A minibinder for an acidic patch on phosphoribosyl-AMP cyclohydrolase

A surface crowded with aspartate and glutamate poses a chemical problem: water already solvates its carboxylates well, and a binder must compensate for any water it displaces. The site here, a short helical stretch and nearby loops on a bacterial phosphoribosyl-AMP cyclohydrolase, was such a surface. The structures and binding effects described, however plausible, were predicted rather than measured.

Target sequence: MLPSTIACTLGVCLLATAASAEDHASHAIPEQDVLDVQKEWGEGIVAISKVHKEGGDYTARAEEHINELYAYDLGDVMFKPTLAAEDQFRETFEEALSYFVGTEGSEDKGFAISGWTDVRWESNGVYTDDNSATAMGNYFFKKADGSETKVEYTFGYVKDDDGNLKINLHHSSLPFDPSPIAE

Starting binder: SAKRRRRLARKMRALLKRRRKHQKKLRKVIAKGNSEASRKRVAVLRMFIAMAEAEMAEVLKAAGVKTVSELL

Structure prediction before any mutation:
Amino acid sequence: MLPSTIACTLGVCLLATAASAEDHASHAIPEQDVLDVQKEWGEGIVAISKVHKEGGDYTARAEEHINELYAYDLGDVMFKPTLAAEDQFRETFEEALSYFVGTEGSEDKGFAISGWTDVRWESNGVYTDDNSATAMGNYFFKKADGSETKVEYTFGYVKDDDGNLKINLHHSSLPFDPSPIAE
Amino acid sequence: SAKRRRRLARKMRALLKRRRKHQKKLRKVIAKGNSEASRKRVAVLRMFIAMAEAEMAEVLKAAGVKTVSELL
């Protein structure tokens, strides 16, 4: 305790507050962990597309992608992907797999087997606490001809038993197009 | 081990929940009638149920039990 100095009042309060905040923050999920799993997700989409192009078992690669990155084995997953119009909410592993690789007789044409060569990220924000995270921004899906499709994302994450981040919320949509309204 | 057994039990509970979600959707589609669109949807949902049940069978085999009630 520095009882007799003016710096004691401000410095001691700031140090005590900073120490308490730092102890609490030392348990929070690092923002970089969220960015790293997003990068892994984008690389996974590209990998599925590549396996498909090469005539390999892209379904097995997509199963691995979902099992590693989504929380279907932990609890509820809220997933509304952009192209899902009839079965909008992919509440199960099977419904998510169908969206990524396609299913005969369904609306699903296989988002992940559409020839993606890169996913570029433009984060708007990330929130984390000790056990969960949320993130919002844009990602840009690139094809071999260099064209990009801009898509808006919202992700939520929880930890599994090993401390790995798993997606429990994924909403993806095209940006609002104001051109018809502006007329 | 006990830890492995608990992991398999949690997986089975998740699989049971997945199958129930598909079964609920299936009942709703059947209730809407027998159009060509409904029949295609039924076929897809039955395939999803079969996929979940195949994974349930793998979990039972890994746990060394014959029935869900033995595991849970």

The 72-residue binder met the site with two helices. The first carried lysines and arginines that paired with target carboxylates, while the second laid Val44, Phe48 and Met51 against the surface. Each step mutated the current lead, meaning the best design up to that point.

The first step put aspartate in place of Lys17 and arginine in place of Lys40, and came out behind in the prediction. On the first helix, a salt bridge to target Asp76 became a meeting of like charges, the likely cause. Position 40 still only grazed target Gly105. Binder Arg18 and Lys25 also lost their bridges to target Asp73 and Glu91, respectively.

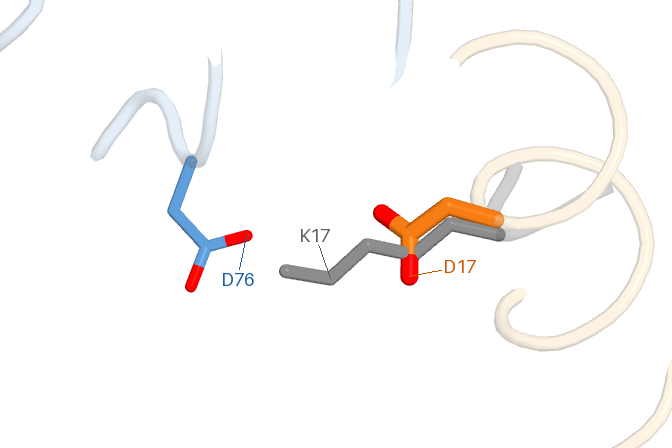
Aspartate in place of Lys17 near target Asp76, with the old side chain gray, the new one orange and the target blue. These views use one predicted model apiece and draw its polar contacts as dashes; the description keeps to bonds found in a majority of the models.

Lysine in place of Arg7, leucine in place of Met47 and lysine in place of Ala54 together came out ahead, giving a new current lead. Lys7 formed a salt bridge with target Asp162, where the arginine had held no steady contact. On the second helix, position 47 still brushed target Thr103 and position 54 had no partner. The bridge or the added positive charge may have helped, but neither was tested alone.

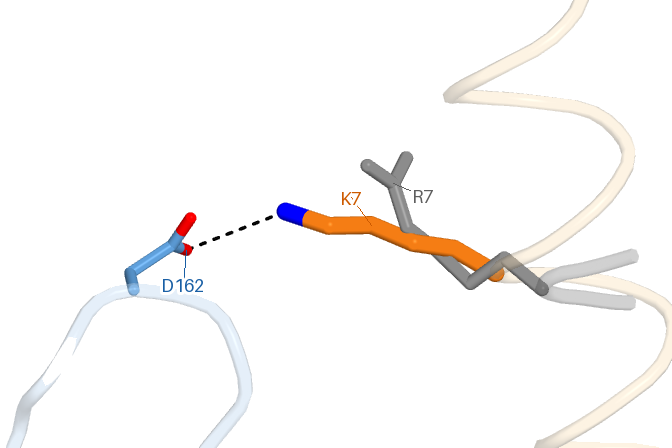
Lysine in place of Arg7, with target Asp162.

Arginine in place of Lys24 left the prediction about level and was not kept. Neither side chain at this first-helix position engaged the target steadily, and the charge was unchanged.

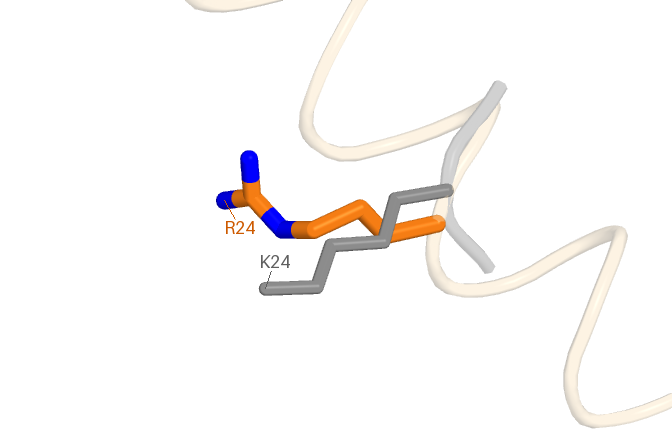
Arginine in place of Lys24, with no target residue close enough to draw.

With methionine in place of Leu47, leucine in place of Met51 and lysine in place of Ala52, the design came out far behind. It could not be placed reliably on the target, so its new contacts were unknown. Met51 had rested against target Glu94, with Ala52 just within reach, and a branched or longer side chain may have crowded that spot.

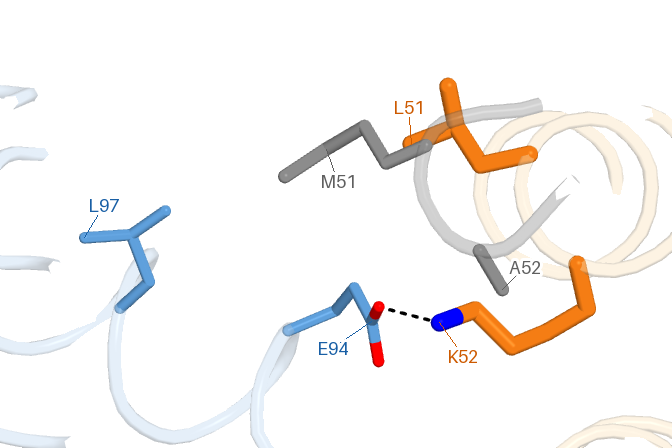
Lysine in place of Ala52 and leucine in place of Met51, with target Glu94 and Leu97.

Isoleucine in place of Val42 made no real difference to the prediction, and valine stayed. This second-helix position lacked a lasting target contact with either residue.

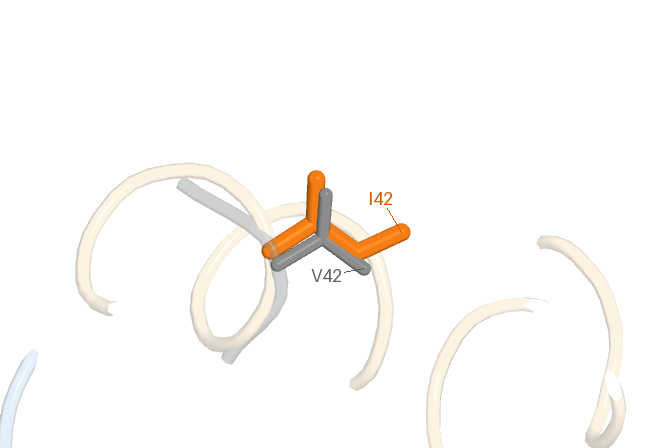
Isoleucine in place of Val42, with no target residue in drawing range.

The next step combined arginine in place of Lys7, lysine in place of Leu47 and lysine in place of Glu58, and came out about even. This time arginine also bridged to target Asp162, so that contact did not require lysine. Lys47 only skimmed target Thr103, and Lys58 found no partner. Binder Glu55 no longer sat close to target Glu94, yet neither this nor the extra positive charge brought a net gain, and the current lead stood.

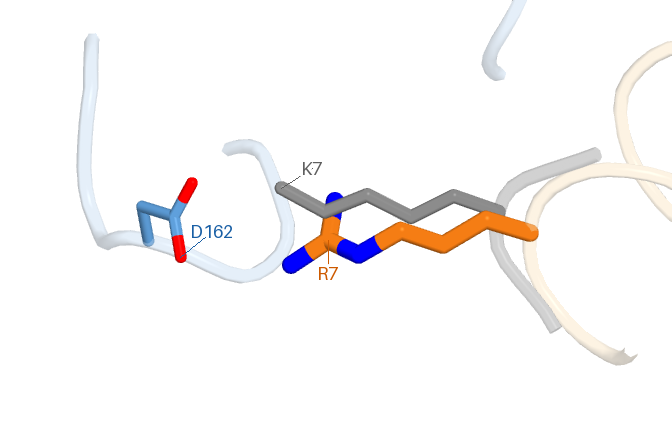
Arginine in place of Lys7, with target Asp162.

Asparagine in place of Lys11, together with arginine in place of Lys21, fell far behind in the prediction. Lys11 had lain against target Asp73 and paired with its charge, whereas the shorter, neutral asparagine made no steady contact. Arg21 kept the bridge to target Asp76 and the packing against Thr92, and added packing and a backbone hydrogen bond at target Glu91. The loss at position 11 therefore seemed the likelier cause.

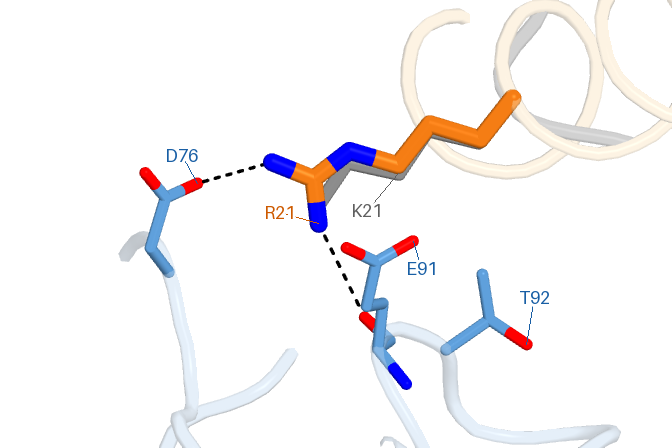
Arginine in place of Lys21, with target Asp76, Glu91 and Thr92.

Lysine in place of Arg4 came out level and was set aside. Near the start of the first helix, neither residue held on to the target.

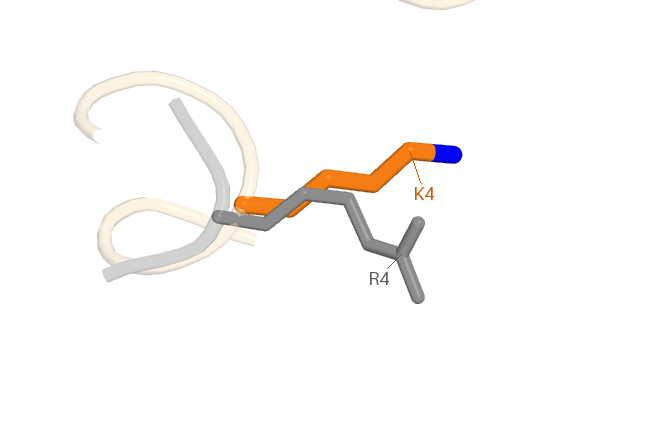
Lysine in place of Arg4, with no target residue near enough to show.

Methionine in place of Ala14, valine in place of Phe48 and leucine in place of Glu55 put the design far behind, with no dependable bound arrangement. Phe48 had spread across target Glu94, Glu95 and Ser98, an area valine probably could not cover. Ala14 had fitted against target Asp73, where methionine may have lacked room. Any benefit from removing the negative charge near target Glu94 was hidden.

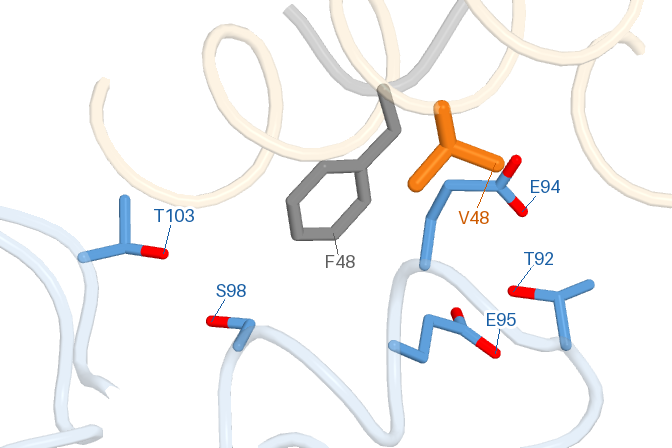
Valine in place of Phe48, with target Thr92, Glu94, Glu95, Ser98 and Thr103.

Phenylalanine in place of Met51, made alone, came out behind in the prediction. The ring kept methionine's contact with target Glu94 and also reached target Glu63, Phe93 and Leu97. Touching more did not help, perhaps because a rigid ring fitted among the carboxylates less easily than a flexible chain.

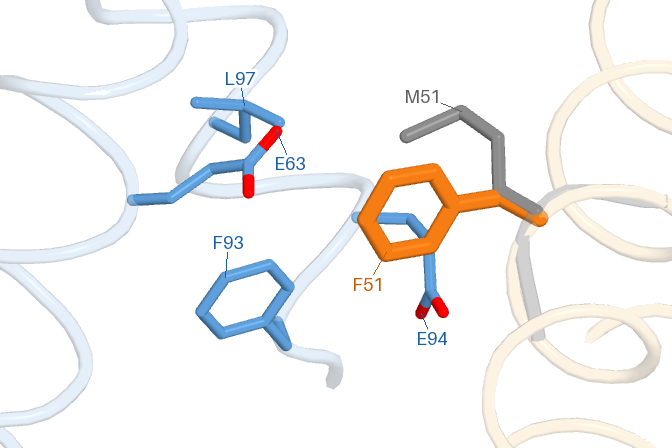
Phenylalanine in place of Met51, with target Glu63, Phe93, Glu94 and Leu97.

A step with threonine in place of Val44 and asparagine in place of Phe48 came out far behind. Val44 had nestled against target Thr103 and Ser106, and Phe48 against the target helix. With both made polar, no trustworthy complex emerged. This suggested that the nonpolar packing mattered, without separating the two positions.

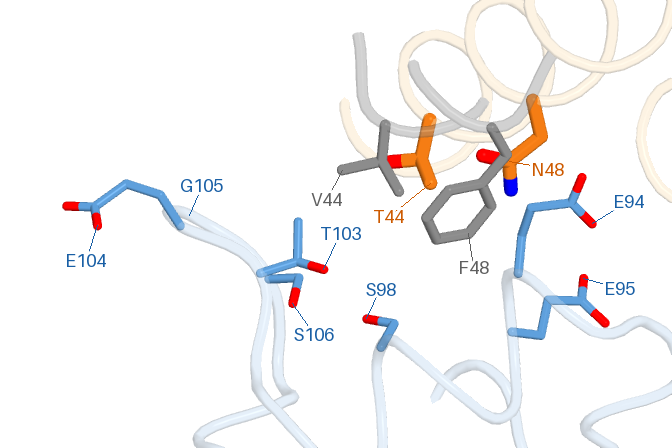
Asparagine in place of Phe48 and threonine in place of Val44, with target residues including Glu94, Glu95, Ser98, Thr103 and Ser106.

Alanine in place of Val29 came out ahead in the prediction and joined the current lead. This first-helix position had no steady target contact before or after, so the contacts did not explain the gain.

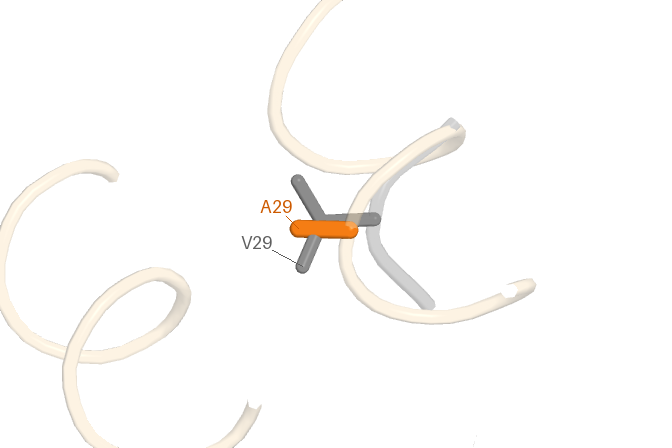
Alanine in place of Val29, with no target residue close enough to draw.

Alanine in place of Lys21 and glutamine in place of Met51 left the design far behind. Ala21 lost the bridge to target Asp76 and scarcely reached Thr92, while Gln51 still lay against target Glu94. The missing lysine offered the simpler explanation, although greater polarity at position 51 could have contributed.

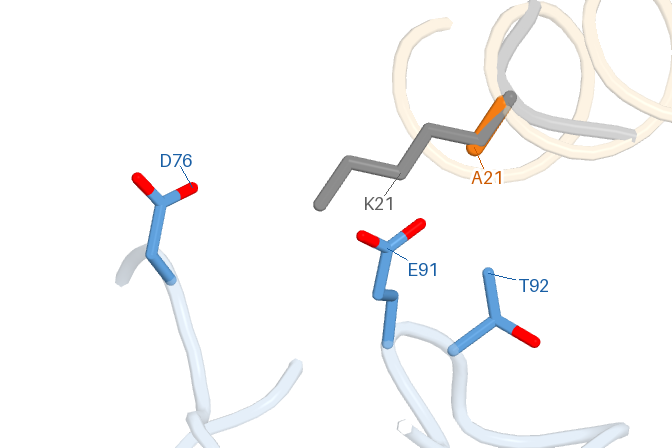
Alanine in place of Lys21, with target Asp76, Glu91 and Thr92.

Arginine in place of Lys7, phenylalanine in place of Lys40 and arginine in place of Ala52 came out far behind, and the binder's placement became uncertain. In the current lead, these positions had only lightly touched target Asp162, Gly105 and Glu94, respectively. Arg7 had been tolerated earlier, so suspicion fell on the other two mutations. A long side chain at position 52 had again accompanied a large setback.

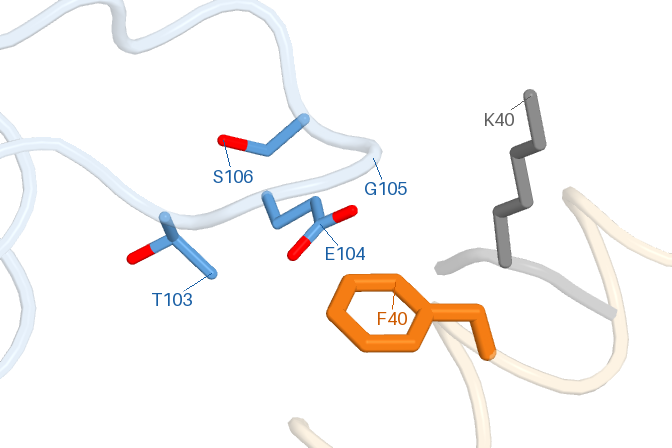
Phenylalanine in place of Lys40, with target Thr103, Glu104, Gly105 and Ser106.

Lysine in place of Arg4, now tried with Ala29 present, again came out about even. The position remained without a steady partner, and arginine was retained.

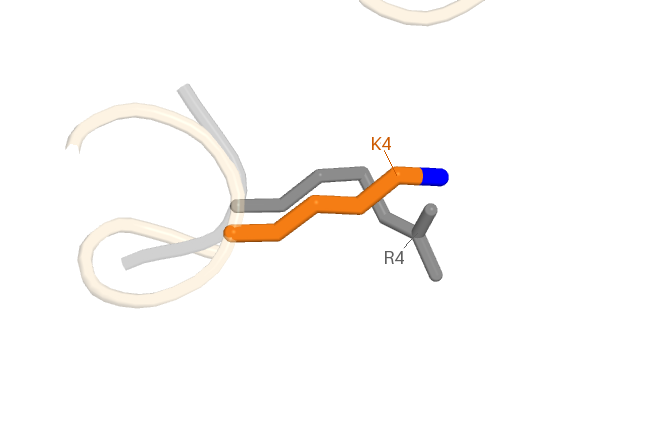
Lysine in place of Arg4, with no target residue in drawing range.

With alanine in place of Leu15 and lysine in place of Glu55, the design came out ahead in the prediction and became the current lead. Glu55 had held a negative charge near target Glu94. Lys55 made no steady contact, so relief of repulsion was a more plausible explanation than a new pairing. Binder Arg18 also gained packing against target Glu94. Position 15 engaged the target in neither form, though its contribution could not be excluded.

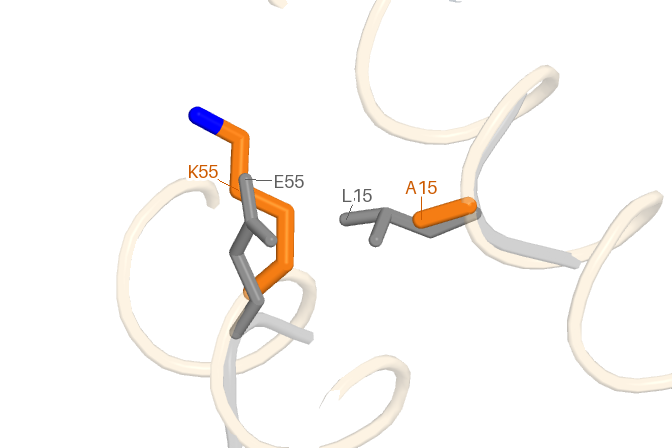
Lysine in place of Glu55 and alanine in place of Leu15, with no target residue near enough to show.

That design was the best overall and came out far ahead of the start, with a confidently predicted interface. It carried Lys7, Ala15, Ala29, Leu47, Lys54 and Lys55.

Final binder: SAKRRRKLARKMRAALKRRRKHQKKLRKAIAKGNSEASRKRVAVLRLFIAMAEKKMAEVLKAAGVKTVSELL

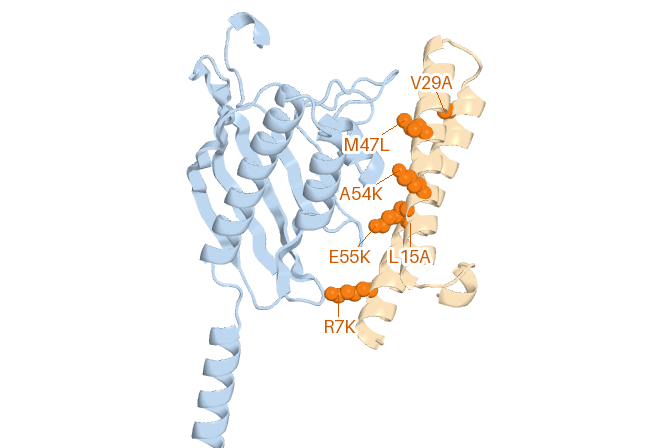
The final complex, with the target pale blue, the binder pale orange and side chains that differ from the start as orange spheres.

The predictions favored a first helix with long, positive side chains placed to meet particular carboxylates. Binder Lys3 and Lys7 paired with target Asp162, Arg10 with target Asp161, Lys17 and Lys21 with target Asp76, Arg18 with target Glu94, and Lys25 with target Glu91 and Glu95. Binder Lys11 lay against target Asp73, and His22 hydrogen-bonded to target Thr92 and Glu94. Every step that removed the positive charge at position 11, 17 or 21 fell behind, though each included another mutation.

On the second helix, the predictions favored nonpolar Val44, aromatic Phe48, flexible Met51 and small Ala52, whose backbone hydrogen-bonded to target Glu94, while binder Arg41 bridged to target Asp87. They argued against phenylalanine at position 51 and, less directly, against a smaller or polar residue at 48, bulk at 52, and acidic side chains facing target Asp76 or Glu94. Simply adding positive charge brought no assured gain.